Reading a VH/VL interface on an Arc-like DNA-binding domain protein, one trial at a time

The target is the Arc-like DNA binding domain-containing protein from Pseudomonas, and the binder is an antibody Fv made of a VH and a VL chain. Structures and binding effects alike were computed here; nothing was measured at the bench. Residues are numbered straight along each chain, not by an antibody scheme.

Target sequence: MKRTDPQFKLRIPENLKAKVDDSAKANHRSVNAEIVARLEASFDEGVTLEKLVPVKKAQELSLIARRRIPDIVRQRIIKAINKAIAMGHSAASAEFYDLDLEGGLSGEEASDLLHGIDEELLNAGYEVEWDGPAAVTIFLWPPERA

Starting design, VH then VL: VH: QVQLQESGPGLVKPSETLSLTCTVSGGSISFMILYWGWIRQPPGKGLEWIGSIDYSRSTYYNPSLKSRVTISVDTSKNQFSLKMNSMTAADTAVYYCARLNVLLRGGGDIRVTKHFAYWGQGTLVTVSS VL: QSALTQPPSVSGAPGQRVAISCTGSSAFSADDFTVHWYQQLPRTAPKLLIYGNNRRRSGVPDRFSGSQSGTSASLVITGLQPEDEADYFCQSTDNSLNAEVFGTGTKVTVL

Backbone model:
Amino acid sequence: MKRTDPQFKLRIPENLKAKVDDSAKANHRSVNAEIVARLEASFDEGVTLEKLVPVKKAQELSLIARRRIPDIVRQRIIKAINKAIAMGHSAASAEFYDLDLEGGLSGEEASDLLHGIDEELLNAGYEVEWDGPAAVTIFLWPPERA
Amino acid sequence: QVQLQESGPGLVKPSETLSLTCTVSGGSISFMILYWGWIRQPPGKGLEWIGSIDYSRSTYYNPSLKSRVTISVDTSKNQFSLKMNSMTAADTAVYYCARLNVLLRGGGDIRVTKHFAYWGQGTLVTVSS
Amino acid sequence: QSALTQPPSVSGAPGQRVAISCTGSSAFSADDFTVHWYQQLPRTAPKLLIYGNNRRRSGVPDRFSGSQSGTSASLVITGLQPEDEADYFCQSTDNSLNAEVFGTGTKVTVL
């Protein structure tokens, strides 16, 4: 951290600040150093470091990356649906092979992360077919009534 | 890519119990919204669904076979199995395991239909003395 | 109880159109009738062609199409080719029994 580094002001919710304060204390560093480290880790997700990290750090990085999976999946599904609408298609497809959910997670872990996404789609009236955790097809029309 | 493979004896004596295992690779047997099924086909005849098991271990059986069929899952081995008691010559068939994908229909009462998306290669089981 | 009836055989010359019917017994309801179709080449496992009445599986040629009306469904093959000679099965879920039901099967012969 250099004295010439750029600065900016940030407003954060009280409960989030409390979590950052607790984590900074646990890691024996300032709040600023804790925030910078977490921001750097968020940009380094999926990046292999030159040296082995301690297992505690690897667990932290893995959990941060895992918590983003539901949002990644939801955004891909929304993007696929919007593309289908714009193109006048009757169905949308989203694929998640690059996330390697079946290789890196148990079926129960993958189900827990994706829990609620199918419920959102069904509540909105879509017809849905999952091909395991690797892909989903979302139909805008029922087969015989579209 | 998910793959299914049947294993078990090709010959069973009359009145004995058939035991088959399906090994699943390239996918988890524990994922929600999936069913795992057994189907048989007597030589020269049509397809008959035997039963299915879902990720929560609920079982569903063909009513005509229900009294003598048990389907189970072993998540640690990523396998599901068929036991069929009291085998007779009429049970001679090719036995398939399959993954059933679900088509879910929303917008009110949720409606479910299942289709056999992935199949094993099949194994012939002959019931003979 | 629930049953799906198909004609035992249909035939056509190369390039022709054939249709295979699948008729549900009275145990099926028209507003809850969804049909899936499978091709079985000799000595091989069945292969899913069409699900949800009319949705082609990835890699299935456009000459295969499906439709449903009431408690009846149809698989149509246009531009019939020699490799289409196979057995074809329909299948549906009987939701009252939580049971899967296969049709009686249809042999397609290419003349």
């Amino acid at each position: 951290m250099k004295r010439t580094d750029p600065q900016f002001k940030l407003r954060i919710p009280e409960n989030l600040k409390a979590k950052v304060d607790d984590s900074a204390k646990a890691n024996h560093r300032s709040v600023n150093a804790e925030i910078v480290a977490r921001l750097e880790a968020s940009f380094d997700e999926g990046v292999t470091l030159e040296k082995l990290v301690p297992v505690k750090k690897a667990q932290e990085l893995s959990l941060i990356a895992r918590r983003r999976i539901p949002d990644i999946v939801r955004q891909r599904i929304i993007k696929a649906i919007n593309k289908a609408i714009a193109m006048g298609h009757s169905a949308a497809s989203a694929e998640f092979y690059d996330l390697d959910l079946e290789g890196g997670l148990s079926g129960e872990e993958a189900s827990d992360l994706l829990h609620g996404i199918d419920e959102e789609l069904l509540n909105a009236g879509y017809e849905v077919e999952w091909d395991g955790p690797a892909a989903v097809t979302i139909f805008l029309w029922p087969p015989e009534r579209a | 890519q998910v793959q299914l493979q049947e294993s078990g004896p090709g010959l069973v004596k009359p009145s004995e119990t058939l035991s088959l295992t399906c090994t699943v690779s390239g996918g988890s047997i524990s994922f929600m919204i999936l069913y795992w099924g057994w189907i048989r086909q007597p030589p020269g005849k049509g397809l008959e669904w035997i039963g299915s098991i879902d990720y929560s271990r609920s079982t569903y059986y063909n009513p005509s076979l229900k009294s003598r069929v048990t389907i189970s899952v072993d998540t640690s081995k990523n396998q599901f199995s068929l036991k069929m008691n009291s085998m007779t010559a009429a049970d001679t068939a090719v036995y398939y395991c399959a993954r059933l994908n679900v088509l879910l229909r929303g917008g009110g009462d949720i409606r479910v239909t299942k289709h056999f998306a992935y199949w094993g290669q099949g194994t012939l089981v002959t019931v003979s003395s | 109880q629930s049953a799906l009836t198909q004609p035992p055989s249909v035939s056509g010359a190369p390039g022709q159109r054939v249709a295979i019917s699948c008729t549900g017994s009275s145990a099926f309801s028209a507003d809850d009738f969804t049909v899936h179709w499978y091709q079985q080449l000799p000595r091989t496992a069945p292969k899913l062609l069409i699900y949800g009445n009319n949705r082609r599986r990835s890699g299935v040629p456009d000459r295969f199409s499906g439709s449903q009306s009431g408690t009846s469904a149809s698989l149509v093959i246009t531009g019939l080719q020699p490799e289409d000679e196979a057995d074809y099965f329909c299948q549906s879920t009987d939701n009252s029994l939580n049971a899967e039901v296969f049709g009686t099967g249809t042999k397609v012969t290419v003349l």

In the starting model, VH made most of the contacts. Its CDR-H1 lay against the target's helical part: S28 and S30 sat near G107, while F31 and M32 covered A110, S111 and L114, with F31 also reaching G132 and P133. I33 packed on the target's W130. CDR-H3 ran along the strand from E127 to D131, where R99 paired with D131, R105 paired with E127, and L103 lay over E127, E129 and F139. L104, G106 and G107 added backbone hydrogen bonds. VL helped at the edge through Y51, N54 and R55. Much of this surface is acidic, but it has greasy patches at L114, L122, W130 and F139.

1. Trial 1 made the replacements VH S30R and VL F33H. S30, in CDR-H1, packed on the target's G107, while F33, in CDR-L1, had no steady contact. The pair was predicted to weaken binding. R30 did find a partner, forming a salt bridge with E108 and a backbone hydrogen bond to S111, and H33 still touched nothing. However, VH I33 lost its packing on W130, which may have offset the new charge pairing. The parent sequence stayed as it was.

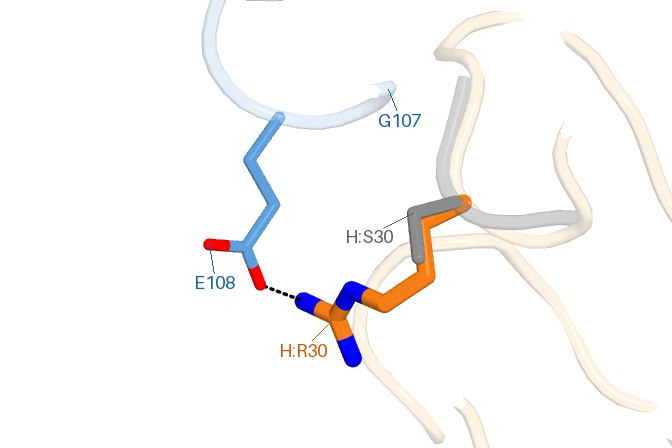
Close-up of VH S30R with the target's G107 and E108; the old side chain is gray, the new one orange and the target's residues blue. Each close-up shows one of several predicted models, with close polar atoms joined by dashes; some don't hold up in repeat predictions, and the text doesn't count them.

2. Trial 2 combined VH L34R with VH L103I. L34, at the end of CDR-H1, only grazed the target's G132, whereas L103, in CDR-H3, packed on E127, E129 and F139. Together they were predicted to weaken binding by a large margin, so neither was kept. The model gave no dependable placement for this variant, so its contacts can't be read. One possible reason is that arginine put a charge where a nonpolar side chain had been, but this trial alone can't separate the two changes.

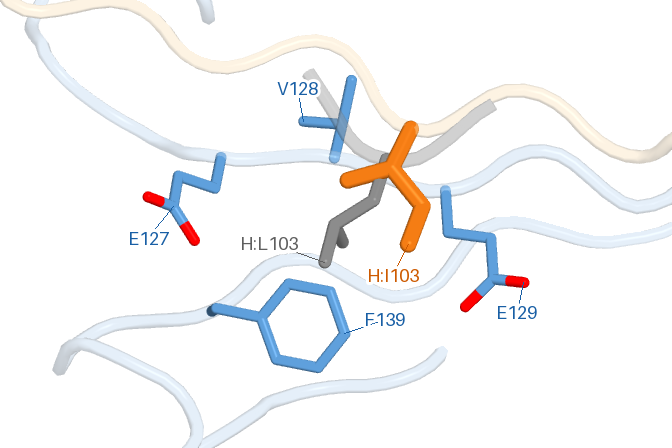
Close-up of VH L103I with the target's E127, V128, E129 and F139.

3. Trial 3 paired VH S30N with VH G107L. S30 packed on the target's G107, and the binder's own G107, in CDR-H3, shared a backbone-to-backbone hydrogen bond with the target's L122. This was a plain step down: the pair was predicted to weaken binding, and the parent sequence was retained. The docked position was too uncertain to show what either new residue did. Leucine is much bulkier than glycine and may have crowded the loop, though that remains a guess.

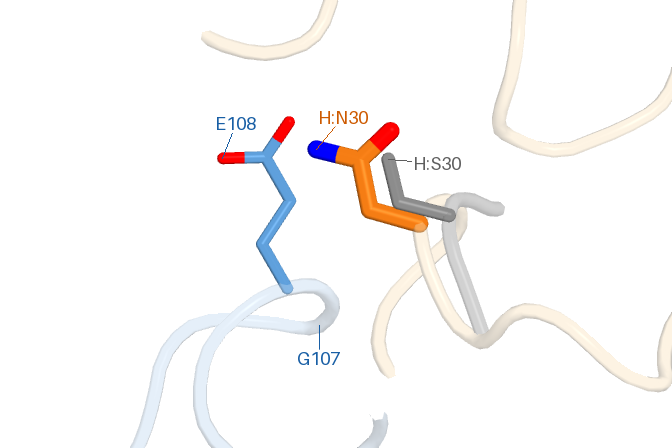
Close-up of VH S30N with the target's G107 and E108.

4. Trial 4 brought in VH L104F and VL G52N. L104, in CDR-H3, packed on the target's L122 and formed a backbone-to-backbone hydrogen bond with V128. G52, in CDR-L2, was barely within reach of P143. Binding was predicted to weaken greatly, and both changes were dropped. No trustworthy pose came out, so the contacts don't explain the loss. The larger aromatic ring may have fitted poorly at position 104, but G52N can't be excluded as a cause.

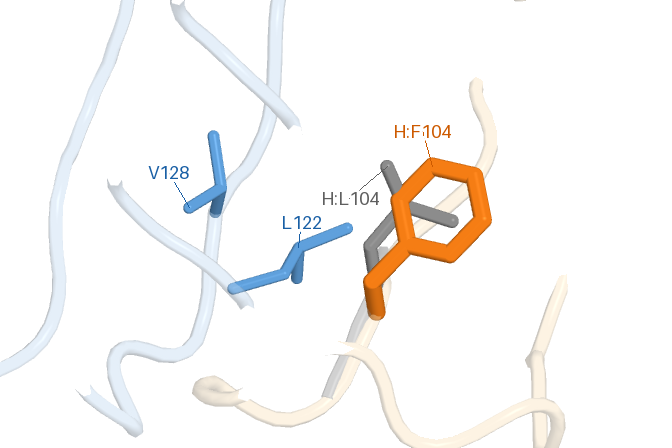
Close-up of VH L104F, laid onto the earlier design's pose, with the target's L122 and V128.

5. Trial 5 tested VH M32F with VH L103I. M32, in CDR-H1, packed on the target's S111 and L114 and made a backbone hydrogen bond to S111. L103 again covered E127, E129 and F139. This pair was predicted to strengthen binding, and both replacements went into the parent sequence. F32 kept the old contacts and added H115 and D118, while I103 held E127 and E129 but let go of F139. The likeliest gain is the broader aromatic surface at position 32, although the two changes were not tested apart. The result also shows that L103I need not be ruinous, which casts more suspicion on L34R in trial 2.

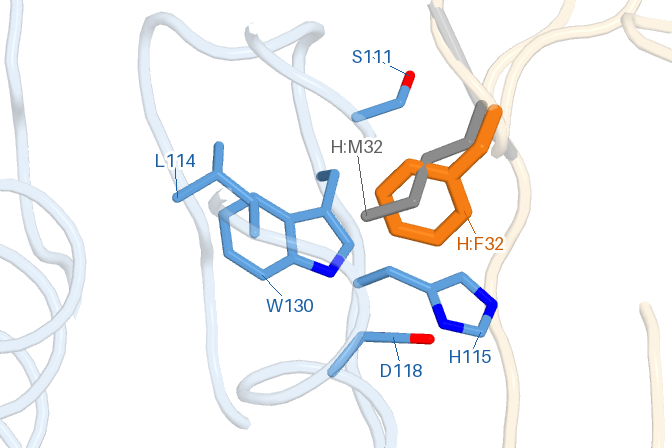
Close-up of VH M32F with the target's S111, L114, H115, D118 and W130.

6. Trial 6 put VH L104R together with VL R55K. L104 still packed on L122 and shared its backbone hydrogen bond with V128. R55, in CDR-L2, formed a salt bridge with E127, packed on F139 and hydrogen-bonded to the backbone of W141. The new pair was predicted to strengthen binding, so R104 and K55 joined the parent sequence. R104 kept both earlier contacts and gained a salt bridge with D118. K55 kept only F139, and F32 lost its packing on L114. The added charge pairing at D118 probably outweighed those losses.

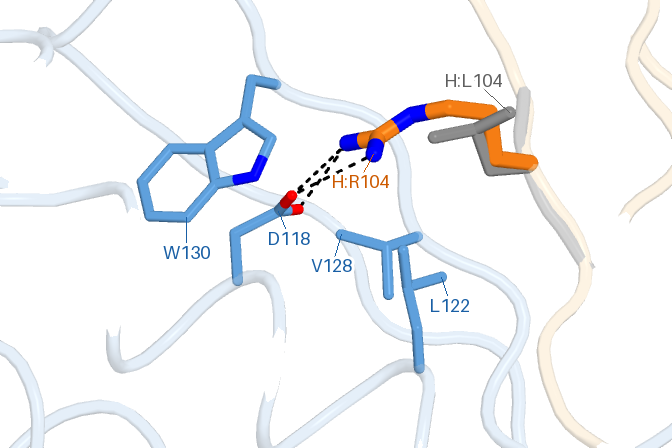
Close-up of VH L104R with the target's D118, L122, V128 and W130.

7. Trial 7 joined VH F31V to VH V102E. F31, in CDR-H1, packed on A110, S111, L114, G132 and P133, while V102, in CDR-H3, made marginal contact with V128, E129 and W130. The outcome was a large drop in predicted binding, and the parent sequence did not change. V31 reached only G132 and P133, and E102 of VH remained marginal. Hydrogen bonds from S28 to the backbone of G107 and from N101 to D131 also disappeared. Valine is probably too small to cover what phenylalanine covered, though the new acid may have contributed.

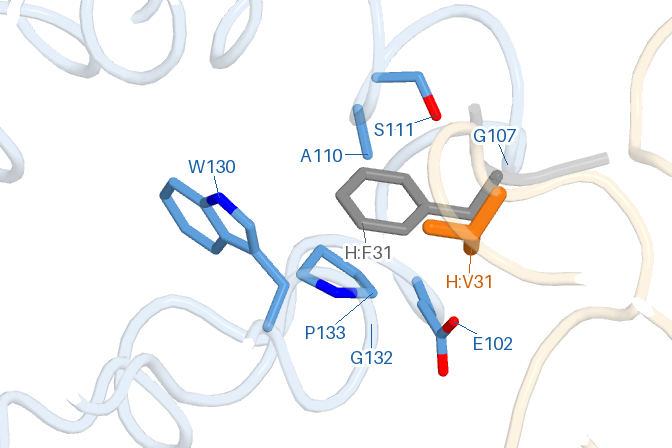
Close-up of VH F31V with the target's E102, G107, A110, S111, W130, G132 and P133.

8. Trial 8 changed two VH glycines, G27E and G106K. G27, in CDR-H1, sat at the fringe of contact with the target's E102, and G106, in CDR-H3, had a backbone-to-backbone hydrogen bond with Y126. Predicted binding hardly moved, and the parent sequence was kept. K106 formed a salt bridge with E119, packed on L122 and hydrogen-bonded to N123, but the backbone bonds at G106 and G107 were lost. E27 packed on E102 despite their matching negative charges. Gains and losses seem to have roughly cancelled.

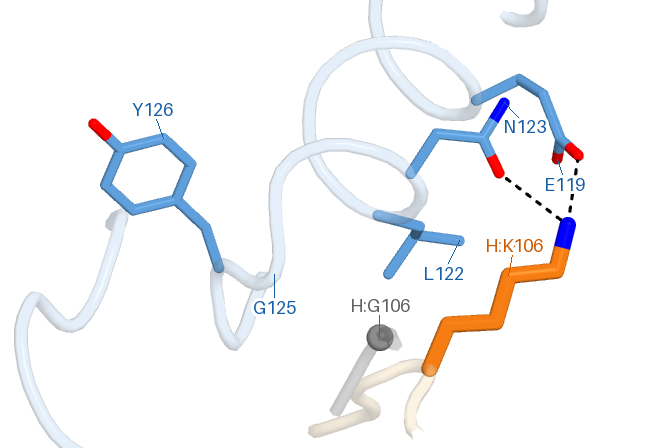
Close-up of VH G106K with the target's E119, L122, N123, G125 and Y126.

9. Trial 9 made the replacements VH G27R and VH I103Y. G27 lay near E102 with little real contact, and I103 packed on E127 and E129. The pair was predicted to weaken binding severely, and neither change was carried forward. With no reliable pose, it is unclear whether R27 ever met E102. Tyrosine is larger and more polar than isoleucine and may not have suited position 103, but the contacts can't confirm it.

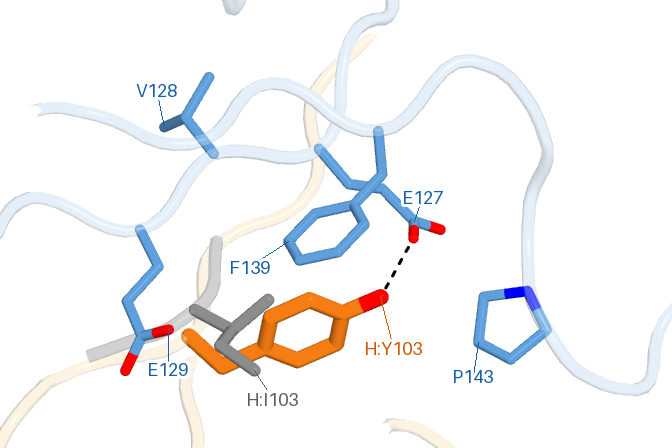
Close-up of VH I103Y with the target's E127, V128, E129, F139 and P143.

10. Trial 10 coupled VH R99S with VH I103V. R99, in CDR-H3, held a salt bridge with D131, and I103 packed on E127 and E129. Binding was predicted to weaken, plainly though not drastically, and the parent sequence stood. S99 had no steady contact, whereas V103 kept the same two neighbors as I103. New contacts from H115 and VL Y51 to E129 did not make up the difference. Loss of the opposite-charge pair at D131 is the likelier reason.

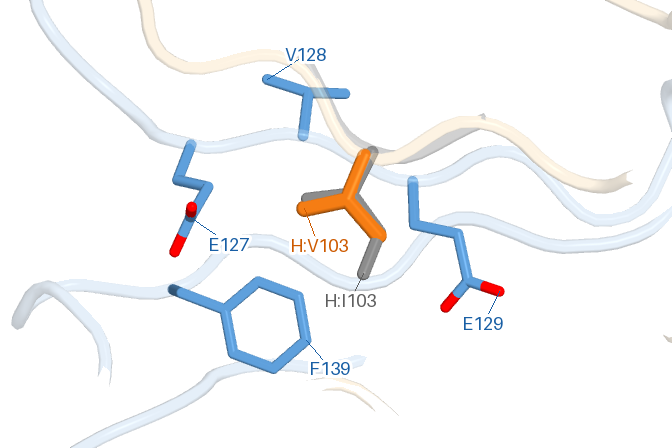
Close-up of VH I103V with the target's E127, V128, E129 and F139.

11. Trial 11 altered CDR-H1 twice, with VH G26Y and VH F31G. G26 made only slight contact with E102, while F31 still spanned A110, S111, L114, G132 and P133. The pair was predicted to weaken binding, again by a plain margin, and was set aside. Y26 gained nothing firm and G31 touched nothing. Nearby, S28 and S30 lost their contacts with G107, and F32 lost its backbone hydrogen bond to S111, though it newly packed on L114 and W130. Removing the whole aromatic side chain probably left a gap that F32 only partly filled.

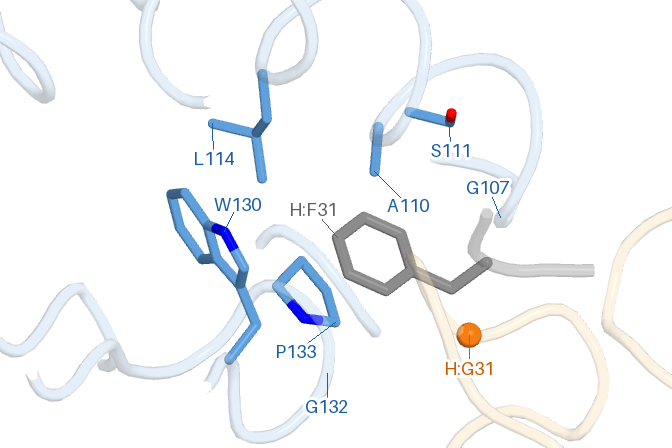
Close-up of VH F31G with the target's G107, A110, S111, L114, W130, G132 and P133.

12. Trial 12 tried VH I103L, a return to the starting residue, alongside VH R111K. I103 packed on E127 and E129, and R111, in CDR-H3, had no steady contact. The combination was predicted to strengthen binding, and L103 and K111 entered the parent sequence. L103 packed on E127 and F139, exchanging E129 for a greasy aromatic neighbor, which may suit leucine better. K111 touched nothing, so the contacts show no role for it, and the two effects remain unseparated.

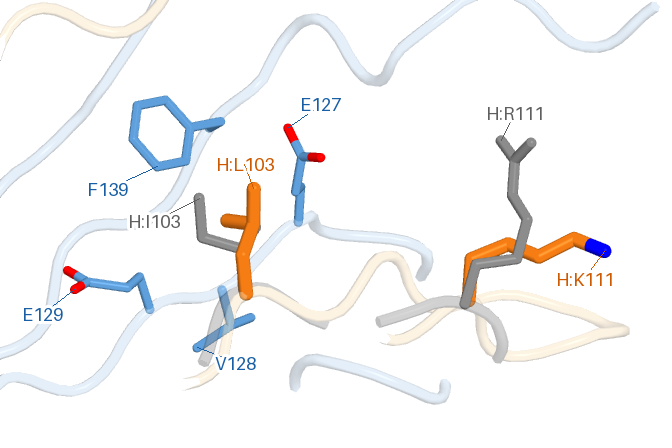
Close-up of VH I103L and R111K with the target's E127, V128, E129 and F139.

13. Trial 13 introduced VH F31I and VH H115Y. F31 had its usual broad footprint, and H115, in CDR-H3, packed on E129 and hydrogen-bonded to it. Predicted binding fell sharply, and the parent sequence held. Y115 reproduced both of H115's contacts, but I31 packed only on E102 and G132. The CDR-H1 contacts of S28 and S30 with G107, and of F32's backbone with S111, were lost as well. This points toward the missing aromatic ring at position 31, without proving it.

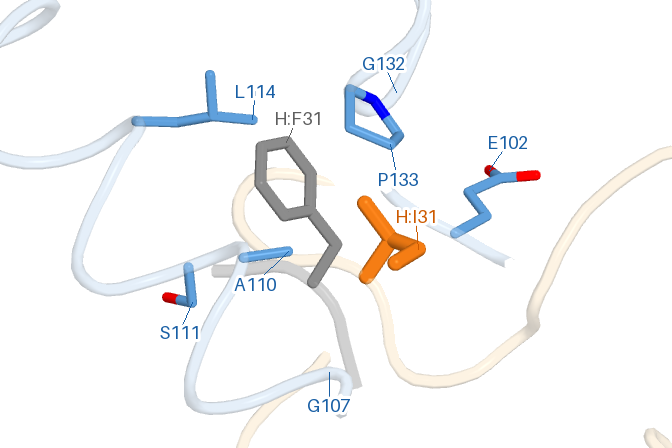
Close-up of VH F31I with the target's E102, G107, A110, S111, L114, G132 and P133.

14. Trial 14 set VH R104K beside VH Y118F. R104 held its salt bridge with D118, its packing on L122 and its backbone bond with V128. Y118, also in CDR-H3, packed on D131 and hydrogen-bonded to it. The two were predicted to weaken binding greatly, and both were discarded. K104 kept all three contacts, but F118 scarcely met D131, and N101 lost its hydrogen bond there too. Phenylalanine lacks the hydroxyl that tyrosine can offer an acid, so Y118F is the likelier cause.

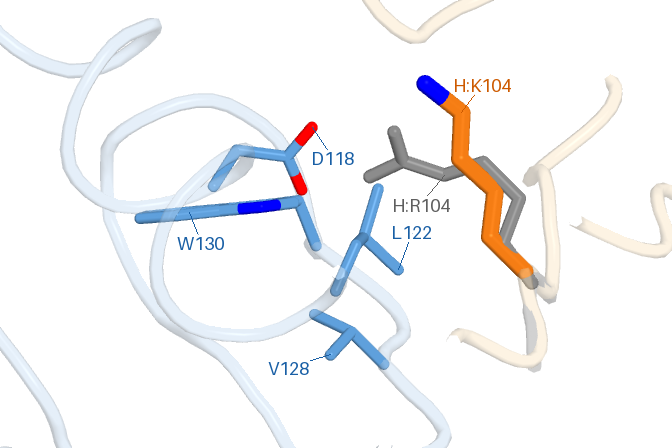
Close-up of VH R104K with the target's D118, L122, V128 and W130.

15. Trial 15 matched VH S30W with VL D31S. S30 packed on G107 and E108, and D31, in CDR-L1, had no steady contact. The result was predicted to be about level with the parent sequence, which therefore remained in place. W30 packed on G107 and formed a backbone-to-backbone hydrogen bond with E108, while S31 still touched nothing. The larger ring seems to have brought little beyond what serine already supplied.

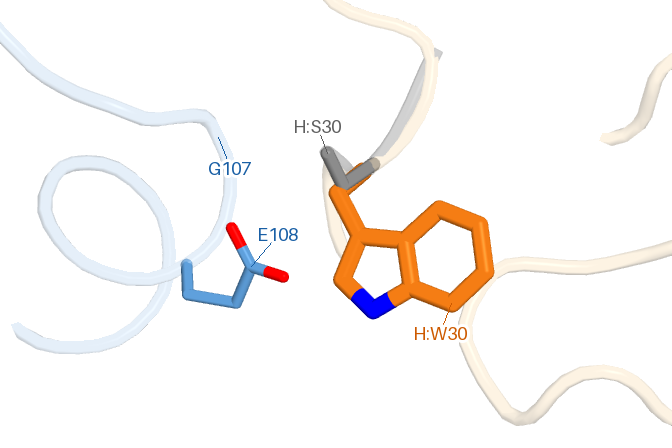
Close-up of VH S30W with the target's G107 and E108.

The best design was therefore the parent sequence set in trial 12. It differs from the start by VH M32F, L104R and R111K and VL R55K, and it was predicted to bind far more strongly than the starting design. In its final model, K55 also formed a salt bridge with E127.

Final design, VH then VL: VH: QVQLQESGPGLVKPSETLSLTCTVSGGSISFFILYWGWIRQPPGKGLEWIGSIDYSRSTYYNPSLKSRVTISVDTSKNQFSLKMNSMTAADTAVYYCARLNVLRRGGGDIKVTKHFAYWGQGTLVTVSS VL: QSALTQPPSVSGAPGQRVAISCTGSSAFSADDFTVHWYQQLPRTAPKLLIYGNNKRRSGVPDRFSGSQSGTSASLVITGLQPEDEADYFCQSTDNSLNAEVFGTGTKVTVL

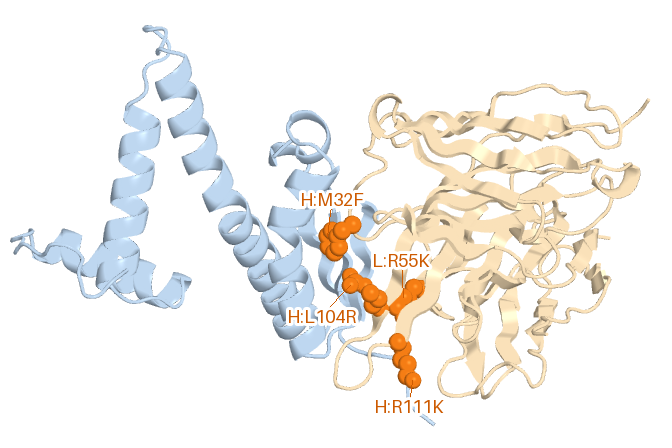
The whole final complex, with the target in pale blue, the binder in pale orange and the side chains that differ from the start as orange spheres.

What this target wants, as far as the predictions go, is an aromatic CDR-H1 and a CDR-H3 that answers its acids. At VH 31 they favor phenylalanine: valine, isoleucine and glycine each appeared in a weakened pair, and each lost much of the footprint on the helix and on P133. At VH 32, phenylalanine looks better than methionine, though it arrived together with L103I.

In CDR-H3, the predictions favor arginine at 104, where it can meet D118 while still packing on L122. Lysine made the same contacts, but only in a pair with Y118F, so its own merit is open. Keeping R99 and Y118 against D131 looks wise. Position 103 suits a mid-sized greasy side chain: leucine and isoleucine both appeared in improved designs, while tyrosine appeared only in a much weakened one. On VL, a basic residue at 55 fits beside E127 and F139.

The predictions advise against a charge at VH 34, and against trading F31 or Y118 for residues that lose their contacts. A new salt bridge is no guarantee of a gain, as S30R and G106K showed. Because every trial changed two residues, these lessons are best treated as leads to be tested one replacement at a time.